The target is the protease inhibitor Inh from an unclassified Variovorax.

Target sequence: MNRMPMLCLIAFTALNCDAQTEALDGAWVAKWNAPNGTGREAKVAIKGEQGTWKMATSRMNREDPCNGNPIPFDVSKSDEGVAFAMSPSKGMAGCGQDYTLKMKKVDDKTMEGSFRDGRTFTVTRQ

Starting nanobody, numbered sequentially: QVQLVESGGGLVQVGGSLRLSCVVSGSIFRYGGVGWYRQAPGKRREMVADISTSGSTNYAGSVKGRFTISRDNAKKTSYLQMNNVKPEDTGVYYCRLELFHDYWGQGTQVTVSS

Co-folded model of the target and the binder:
């Protein structure tokens, strides 16, 4: 029974190196607007330090190769917030370049961030 | 790296015509819809027209009947034909390719003068 560092000590019976990772585990929905104001969303699943991002189909993205499979990402945490290191290149050929989404926790159910073009997105626990 | 380059902007008289082009570097052009947007000084960037990969089009009400969007997949190019231009059409025109990422061009200035 132990005895792990604080990151691992949520309960006496658990080895809790992944306590903060478990705080993010589960199903989330990301939401943002397209530049024309039309809503967009993605289903997000996090388990441990890994997750998937599956963008909902729209009239404009129906043939996007990223729609075939959920896009994998790695989760990291720092003093600056939460980051998803997106790997669309591992999801599907032609699905675009890898990049990082950065966000901050707003509360225990909501994270907020911005894409490179300045548009904001939210990630909300389901 | 995908790049979008707009061209064809410039001065045009009220009631005149202008054709803008957006050339996309890379084969990903065929996967995404193309949108044209404009931004006047002090205003938000607004949608003008878009065209899906299947060719379906949508227009802002303020330009419907005057502007026509098209795409040429072989040239990886979208066109915006602007007819009967008005002073309110003045602004920087941007193209956008919608995929998993949104890709934007740098913009081309259109100035409508009397």

All structures and binding effects here are computed, not measured.

## Candidate 1

The binder takes tyrosine in place of Asp50 and tryptophan in place of Ser56 (CDR2), plus tyrosine in place of Arg96 (CDR3). Asp50 forms a salt bridge and Ser56 hydrogen bonds with target Arg59; Arg96 rests on target Pro35. Should predicted binding rise or fall?

Result: It most likely falls, and no reliable pose emerges. Removing two polar partners of Arg59 may be responsible.

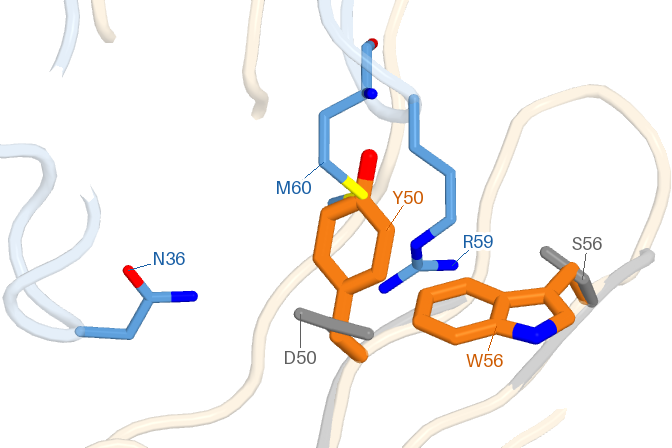
Tyr50 and Trp56 overlaid on the earlier pose near target Arg59 and Met60, with old side chains gray, new ones orange and target residues blue. These views use one predicted model apiece and draw its polar contacts as dashes; only those that persist from model to model count as bonds in the text.

## Candidate 2

The starting design receives serine in place of Gly35 (CDR1), leucine in place of Arg96 and aspartate in place of Phe100 (CDR3). Gly35 has no stable contact, Arg96 meets target Pro35, and Phe100 lies against target Met55, Cys66, Ile71, Pro88 and Tyr99. Is modelled binding lost?

Result: No, it is predicted to improve, and this becomes the template for further mutations. Ser35 grazes target Met60, Leu96 covers Pro35, and Asp100 hydrogen bonds to target Asp64 and Gly96. Binder Val2, Tyr37 and Tyr103 also gain hydrogen bonds. Leucine may suit the nonpolar proline, but no mutation can be credited alone.

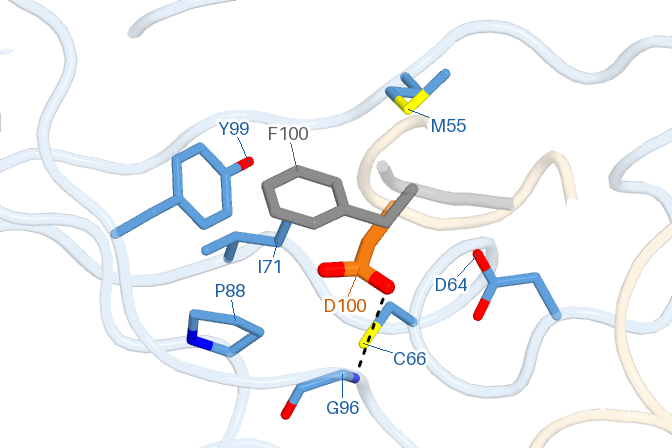
Aspartate in place of Phe100, with target Met55, Asp64 and Gly96.

## Candidate 3

Valine in place of Ser52 and arginine in place of Asn58 alter CDR2 residues touching target Arg59. Proline in place of Leu99 alters a CDR3 contact with target Asp64. How well is this variant expected to bind?

Result: Probably less well than the template. The pose shifts, Val52 reaches target Met60, and Pro99 makes only glancing contacts. Arg58 sits near Arg59, suggesting charge repulsion.

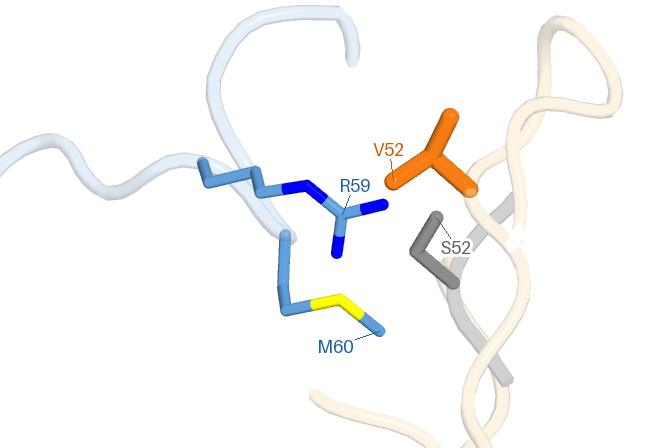
Valine in place of Ser52, with target Arg59 and Met60.

## Candidate 4

Next come glutamate in place of Tyr31 (CDR1), phenylalanine in place of Ser52 and alanine in place of Asn58. Tyr31 leans on target Pro65 and Gly94; the others touch target Arg59. Is computed binding diminished?

Result: Yes, greatly, in the prediction, with no dependable pose. Target Glu63 and Asp64 might repel Glu31, or Phe52 might be too bulky.

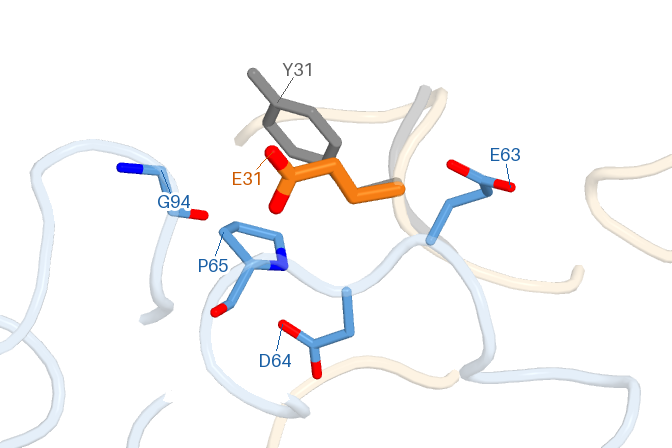
Glu31 overlaid on the earlier pose near target Glu63, Asp64 and Pro65.

## Candidate 5

CDR3 takes aspartate in place of Glu98, phenylalanine in place of Asp100 and glutamate in place of His101. The old residues respectively pair with target Arg40, hydrogen bond to target Asp64 and Gly96, and contact target Tyr99. Would this raise or lower predicted binding?

Result: It is expected to lower it sharply. The binder cannot be placed with confidence, leaving the cause unclear.

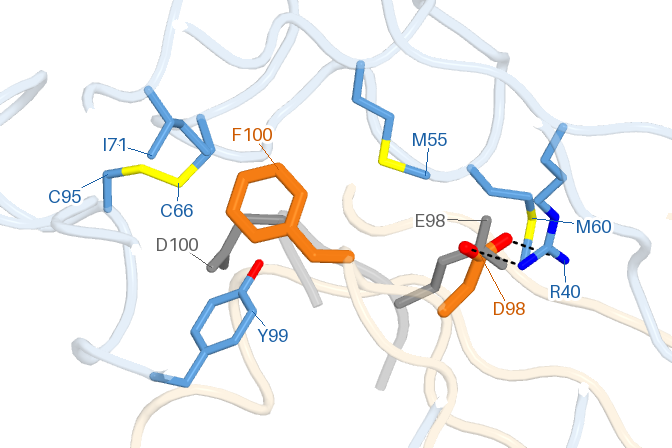
Phe100 and Asp98, with target Arg40, Met55 and Tyr99.

## Candidate 6

The only mutation is aspartate in place of Glu98, which forms a salt bridge with target Arg40 and lies against target Met60. Is modelled binding lost?

Result: Yes, predicted binding drops steeply and the pose is uncertain. The charge is unchanged, so the shorter side chain probably reaches its partners less easily. This alone could explain candidate 5.

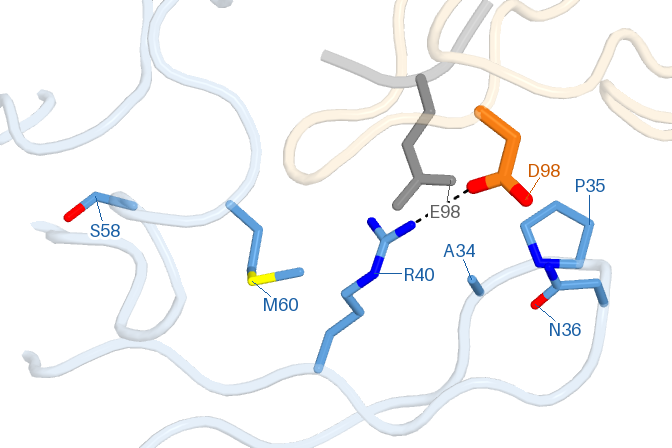
Aspartate in place of Glu98, with target Arg40 and Met60.

## Candidate 7

The binder gets alanine in place of Gly33 (CDR1), leucine in place of Ser56 and isoleucine in place of Leu99. Gly33 shares a backbone hydrogen bond with target Met60, Ser56 bonds to target Arg59, and Leu99 touches target Asp64. How well is it predicted to bind?

Result: Probably far less well, with no settled pose. Even a methyl group at position 33 may crowd the backbone contact, though this is not tested alone.

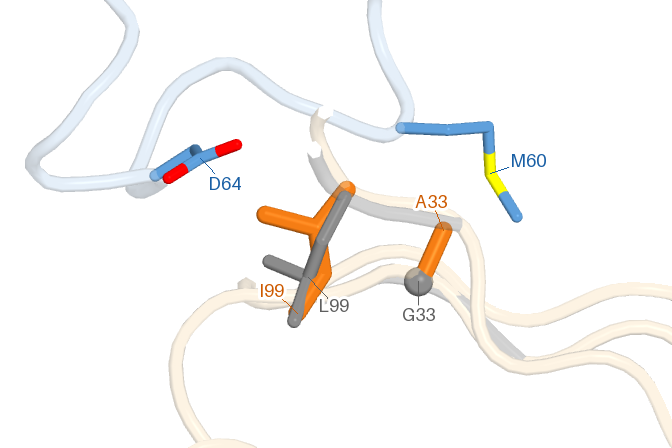
Ile99 and Ala33 overlaid on the earlier pose near target Met60 and Asp64.

## Candidate 8

Here glutamine stands in place of Tyr31, valine in place of Gly32 and glycine in place of Ser56. The originals touch target Pro65, Met60 (lightly) and Arg59, respectively. Is computed binding diminished?

Result: Yes, a large decline is predicted, without a trustworthy pose. Losing the serine hydroxyl or constraining CDR1 could contribute.

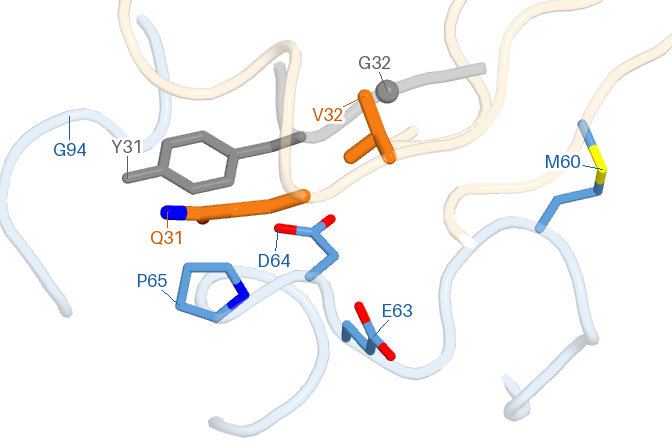
Gln31 and Val32, with target Met60, Asp64 and Pro65.

## Candidate 9

This candidate has only leucine in place of Ser56, whose backbone and side chain both hydrogen bond to target Arg59. Is binding expected to rise or fall?

Result: It most likely falls. Leu56 keeps only the backbone bond, and binder Asp100 loses its bond to target Asp64. The hydroxyl appears useful for holding Arg59.

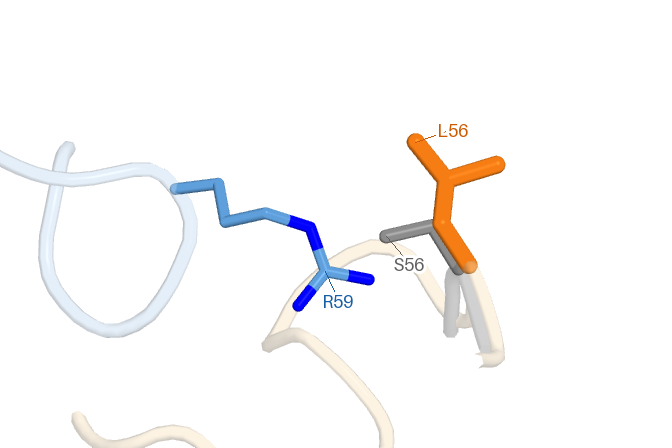
Leucine in place of Ser56, with target Arg59.

## Candidate 10

Phenylalanine in place of Tyr31 removes a hydroxyl from the ring lying against target Pro65 and Gly94. Is modelled binding lost?

Result: No, it is predicted to stay about the same, and the template is kept. Phe31 only brushes target Asp64, suggesting that tyrosine's contacts contribute little.

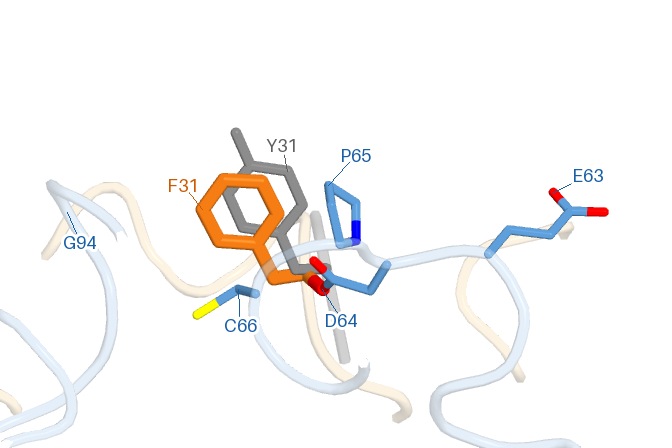
Phenylalanine in place of Tyr31, with target Asp64, Pro65 and Gly94.

## Candidate 11

CDR3 receives methionine in place of Glu98, leucine in place of Asp102 and lysine in place of Tyr103. The acids pair with target Arg40 and Arg119, and Tyr103 hydrogen bonds to target Gln97. How well is this expected to bind?

Result: Probably much less well, and no convincing pose appears. Removing two salt bridges is a plausible cause.

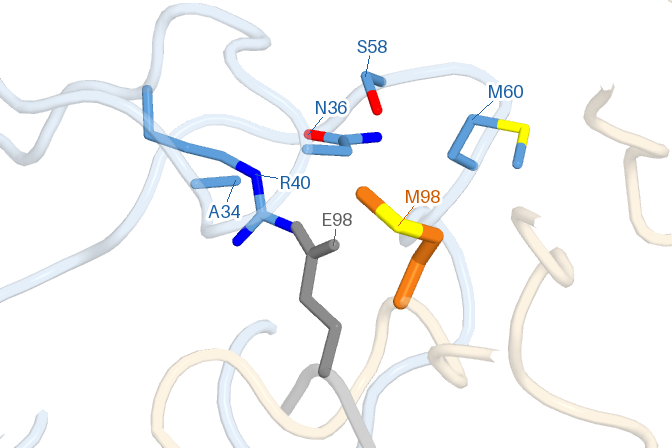
Methionine in place of Glu98, with target Arg40 and Met60.

## Candidate 12

The mutations are tyrosine in place of Gly33 and, in CDR2, phenylalanine in place of Ile51 and asparagine in place of Thr57. Gly33 bonds to target Met60's backbone, Ile51 grazes that residue, and Thr57 grazes target Arg59. Is computed binding diminished?

Result: Yes, severely, by prediction, with the pose unresolved. There may be no room for new rings near Met60.

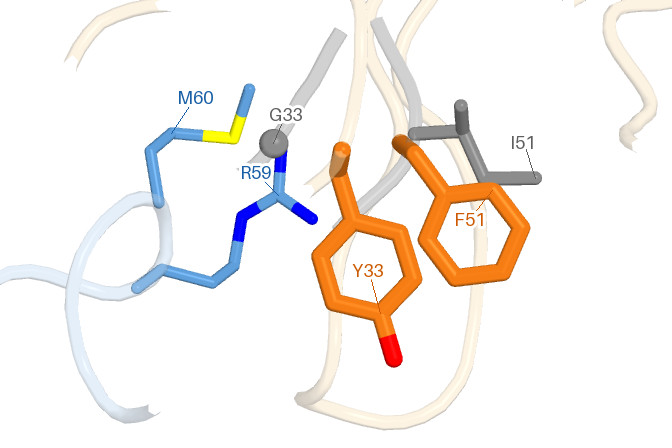
Tyr33 and Phe51 overlaid on the earlier pose near target Arg59 and Met60.

## Candidate 13

This combines phenylalanine in place of Tyr31, aspartate in place of Glu98 and phenylalanine in place of Asp100. The old residues engage target Pro65, Arg40 and Asp64, respectively. Would predicted binding rise or fall?

Result: Most likely fall a long way, with no credible pose. Asp98 is similarly costly alone, and the phenylalanines do not rescue it.

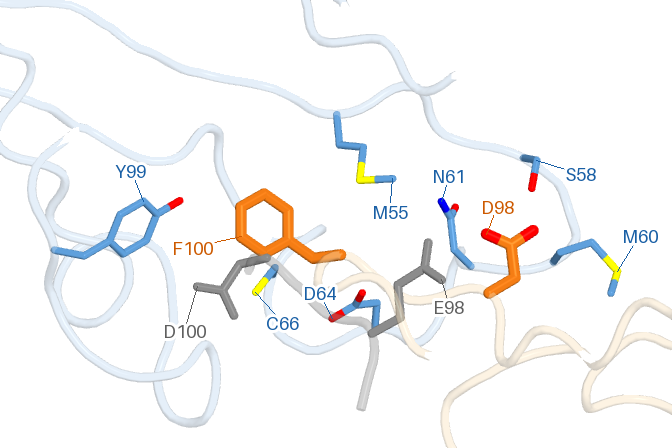
Phe100 and Asp98, with target Met55, Met60 and Asp64.

## Candidate 14

The binder takes methionine in place of Ile28 (CDR1) and aspartate in place of both Leu96 and Glu98. Ile28 skims target Gly94 and Cys95, Leu96 covers target Pro35, and Glu98 pairs with target Arg40. Is modelled binding lost?

Result: Yes, predicted binding declines. Met28 makes no lasting contact, Asp96 hydrogen bonds to target Asn36, and binder Tyr37 loses its bond there. Asp98 retains the salt bridge, so aspartate can reach Arg40, perhaps only with adjustments elsewhere.

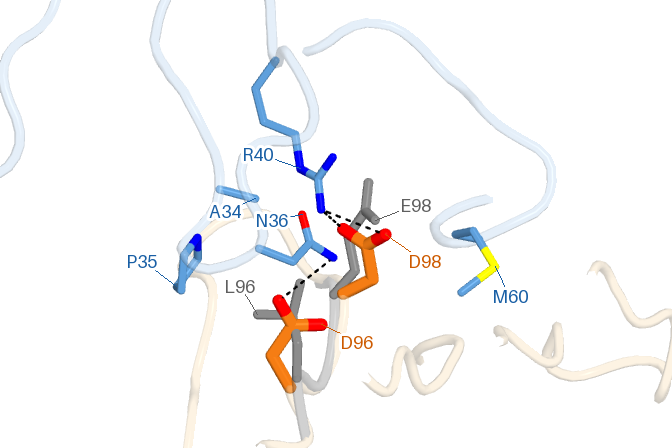
Asp98 and Asp96 near target Pro35, Asn36 and Arg40, with the earlier binder overlaid on the new pose.

## Candidate 15

Histidine in place of Tyr31 changes the ring resting on target Pro65 and Gly94. How well is this variant predicted to bind?

Result: Probably better than before, and it becomes the template. His31 contacts target Cys66 and hydrogen bonds to target Asp64, while binder Thr53 takes over from Gly33 in bonding to target Met60. A small polar ring may suit this acidic patch better than tyrosine or phenylalanine.

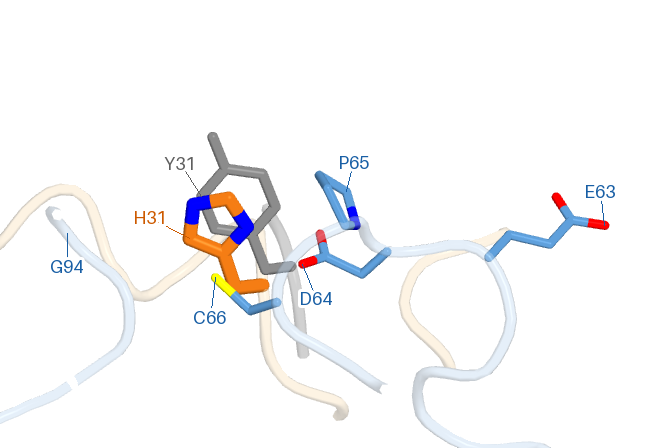
Histidine in place of Tyr31, with target Asp64, Pro65 and Cys66.

## Candidate 16

The mutations are alanine in place of Thr53 (CDR2), glutamine in place of Asp100 and isoleucine in place of His101. Thr53 hydrogen bonds to target Met60, Asp100 bonds through its backbone to target Tyr99, and His101 lies against that tyrosine. Is computed binding diminished?

Result: No, it is predicted to be enhanced, making this the template. Ala53 touches target Glu63, and Ile101 keeps the Tyr99 contact. Gln100 nestles against target Met55, Cys66 and Ile71 and hydrogen bonds to target Asp64. Gly33 regains its backbone bond, while His31 trades its Asp64 bond for contact with target Pro65. A neutral amide plausibly suits Asp64 better than another acid, though the three effects are not separated.

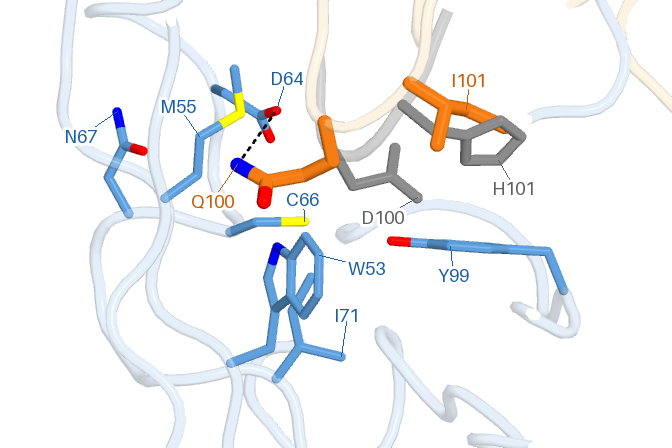
Gln100 and Ile101, with target Met55, Asp64, Ile71 and Tyr99.

## Candidate 17

The binder gets leucine in place of both Ser52 and Glu98, and glutamate in place of Asp102. Ser52 brushes target Arg59 and Met60, both acids pair with target Arg40, and Asp102 also pairs with target Arg119. Should predicted binding rise or fall?

Result: Most likely fall sharply. In a different pose, Leu52 loses contact, Leu98 meets target Ala34 and Asn36, and Glu102 keeps the Arg119 bridge. Leaving Arg40 without either partner probably matters.

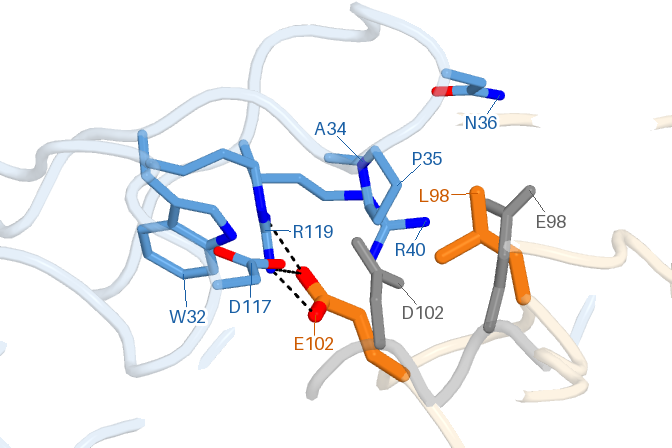
Glu102 and Leu98, with target Asn36, Arg40 and Arg119.

## Candidate 18

This has phenylalanine in place of Thr57, tyrosine in place of Leu99 and alanine in place of Asp102. Thr57 skims target Arg59, Leu99 touches target Asp64, and Asp102 bridges target Arg40 and Arg119. Is modelled binding lost?

Result: Yes, a decline is expected. Phe57 still only skims Arg59, and Tyr99 of the binder hydrogen bonds to target Cys95. That apparently cannot offset the salt bridges Ala102 gives up.

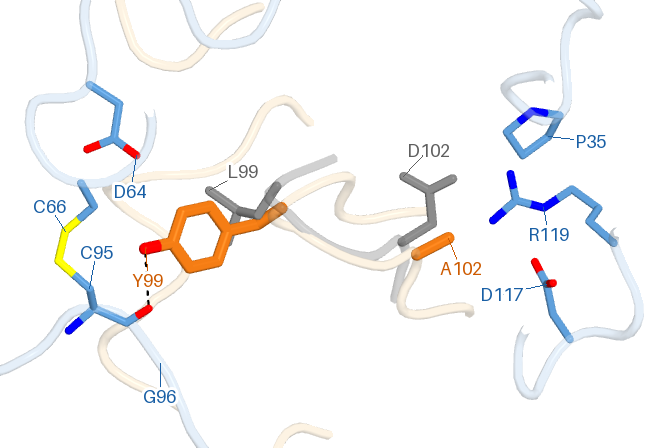
Binder Tyr99 and Ala102, with target Asp64, Cys95 and Arg119.

## What the target wants

The best design is candidate 16, predicted to bind far better than the start. It carries His31, Ser35, Ala53, Leu96, Gln100 and Ile101.

Final sequence: QVQLVESGGGLVQVGGSLRLSCVVSGSIFRHGGVSWYRQAPGKRREMVADISASGSTNYAGSVKGRFTISRDNAKKTSYLQMNNVKPEDTGVYYCLLELQIDYWGQGTQVTVSS

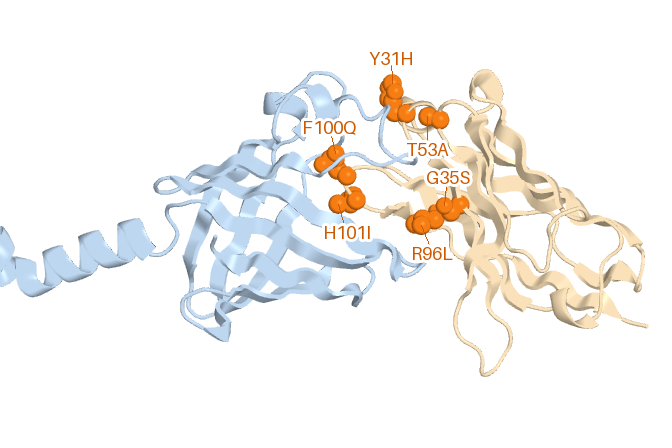
The final complex, with the target pale blue, the binder pale orange and side chains that differ from the start as orange spheres.

The predictions favor acidic partners for the target's arginines: binder Asp50 for Arg59, Glu98 for Arg40, and Asp102 for Arg40 and Arg119. Single mutations support glutamate's full length at 98, serine's hydroxyl at 56 and histidine at 31.

Combined mutations suggest, less firmly, glycine at 33 against target Met60, leucine at 96 over target Pro35, neutral glutamine at 100 beside target Asp64, and isoleucine at 101 against target Tyr99. The binder's framework residues Tyr37 and Trp104 also cover Pro35.

The predictions disfavor shortening or neutralizing Glu98 and removing the Ser56 hydroxyl. More tentatively, they discourage bulk near target Met60, positive charge beside target Arg59 and loss of the acid at binder position 102.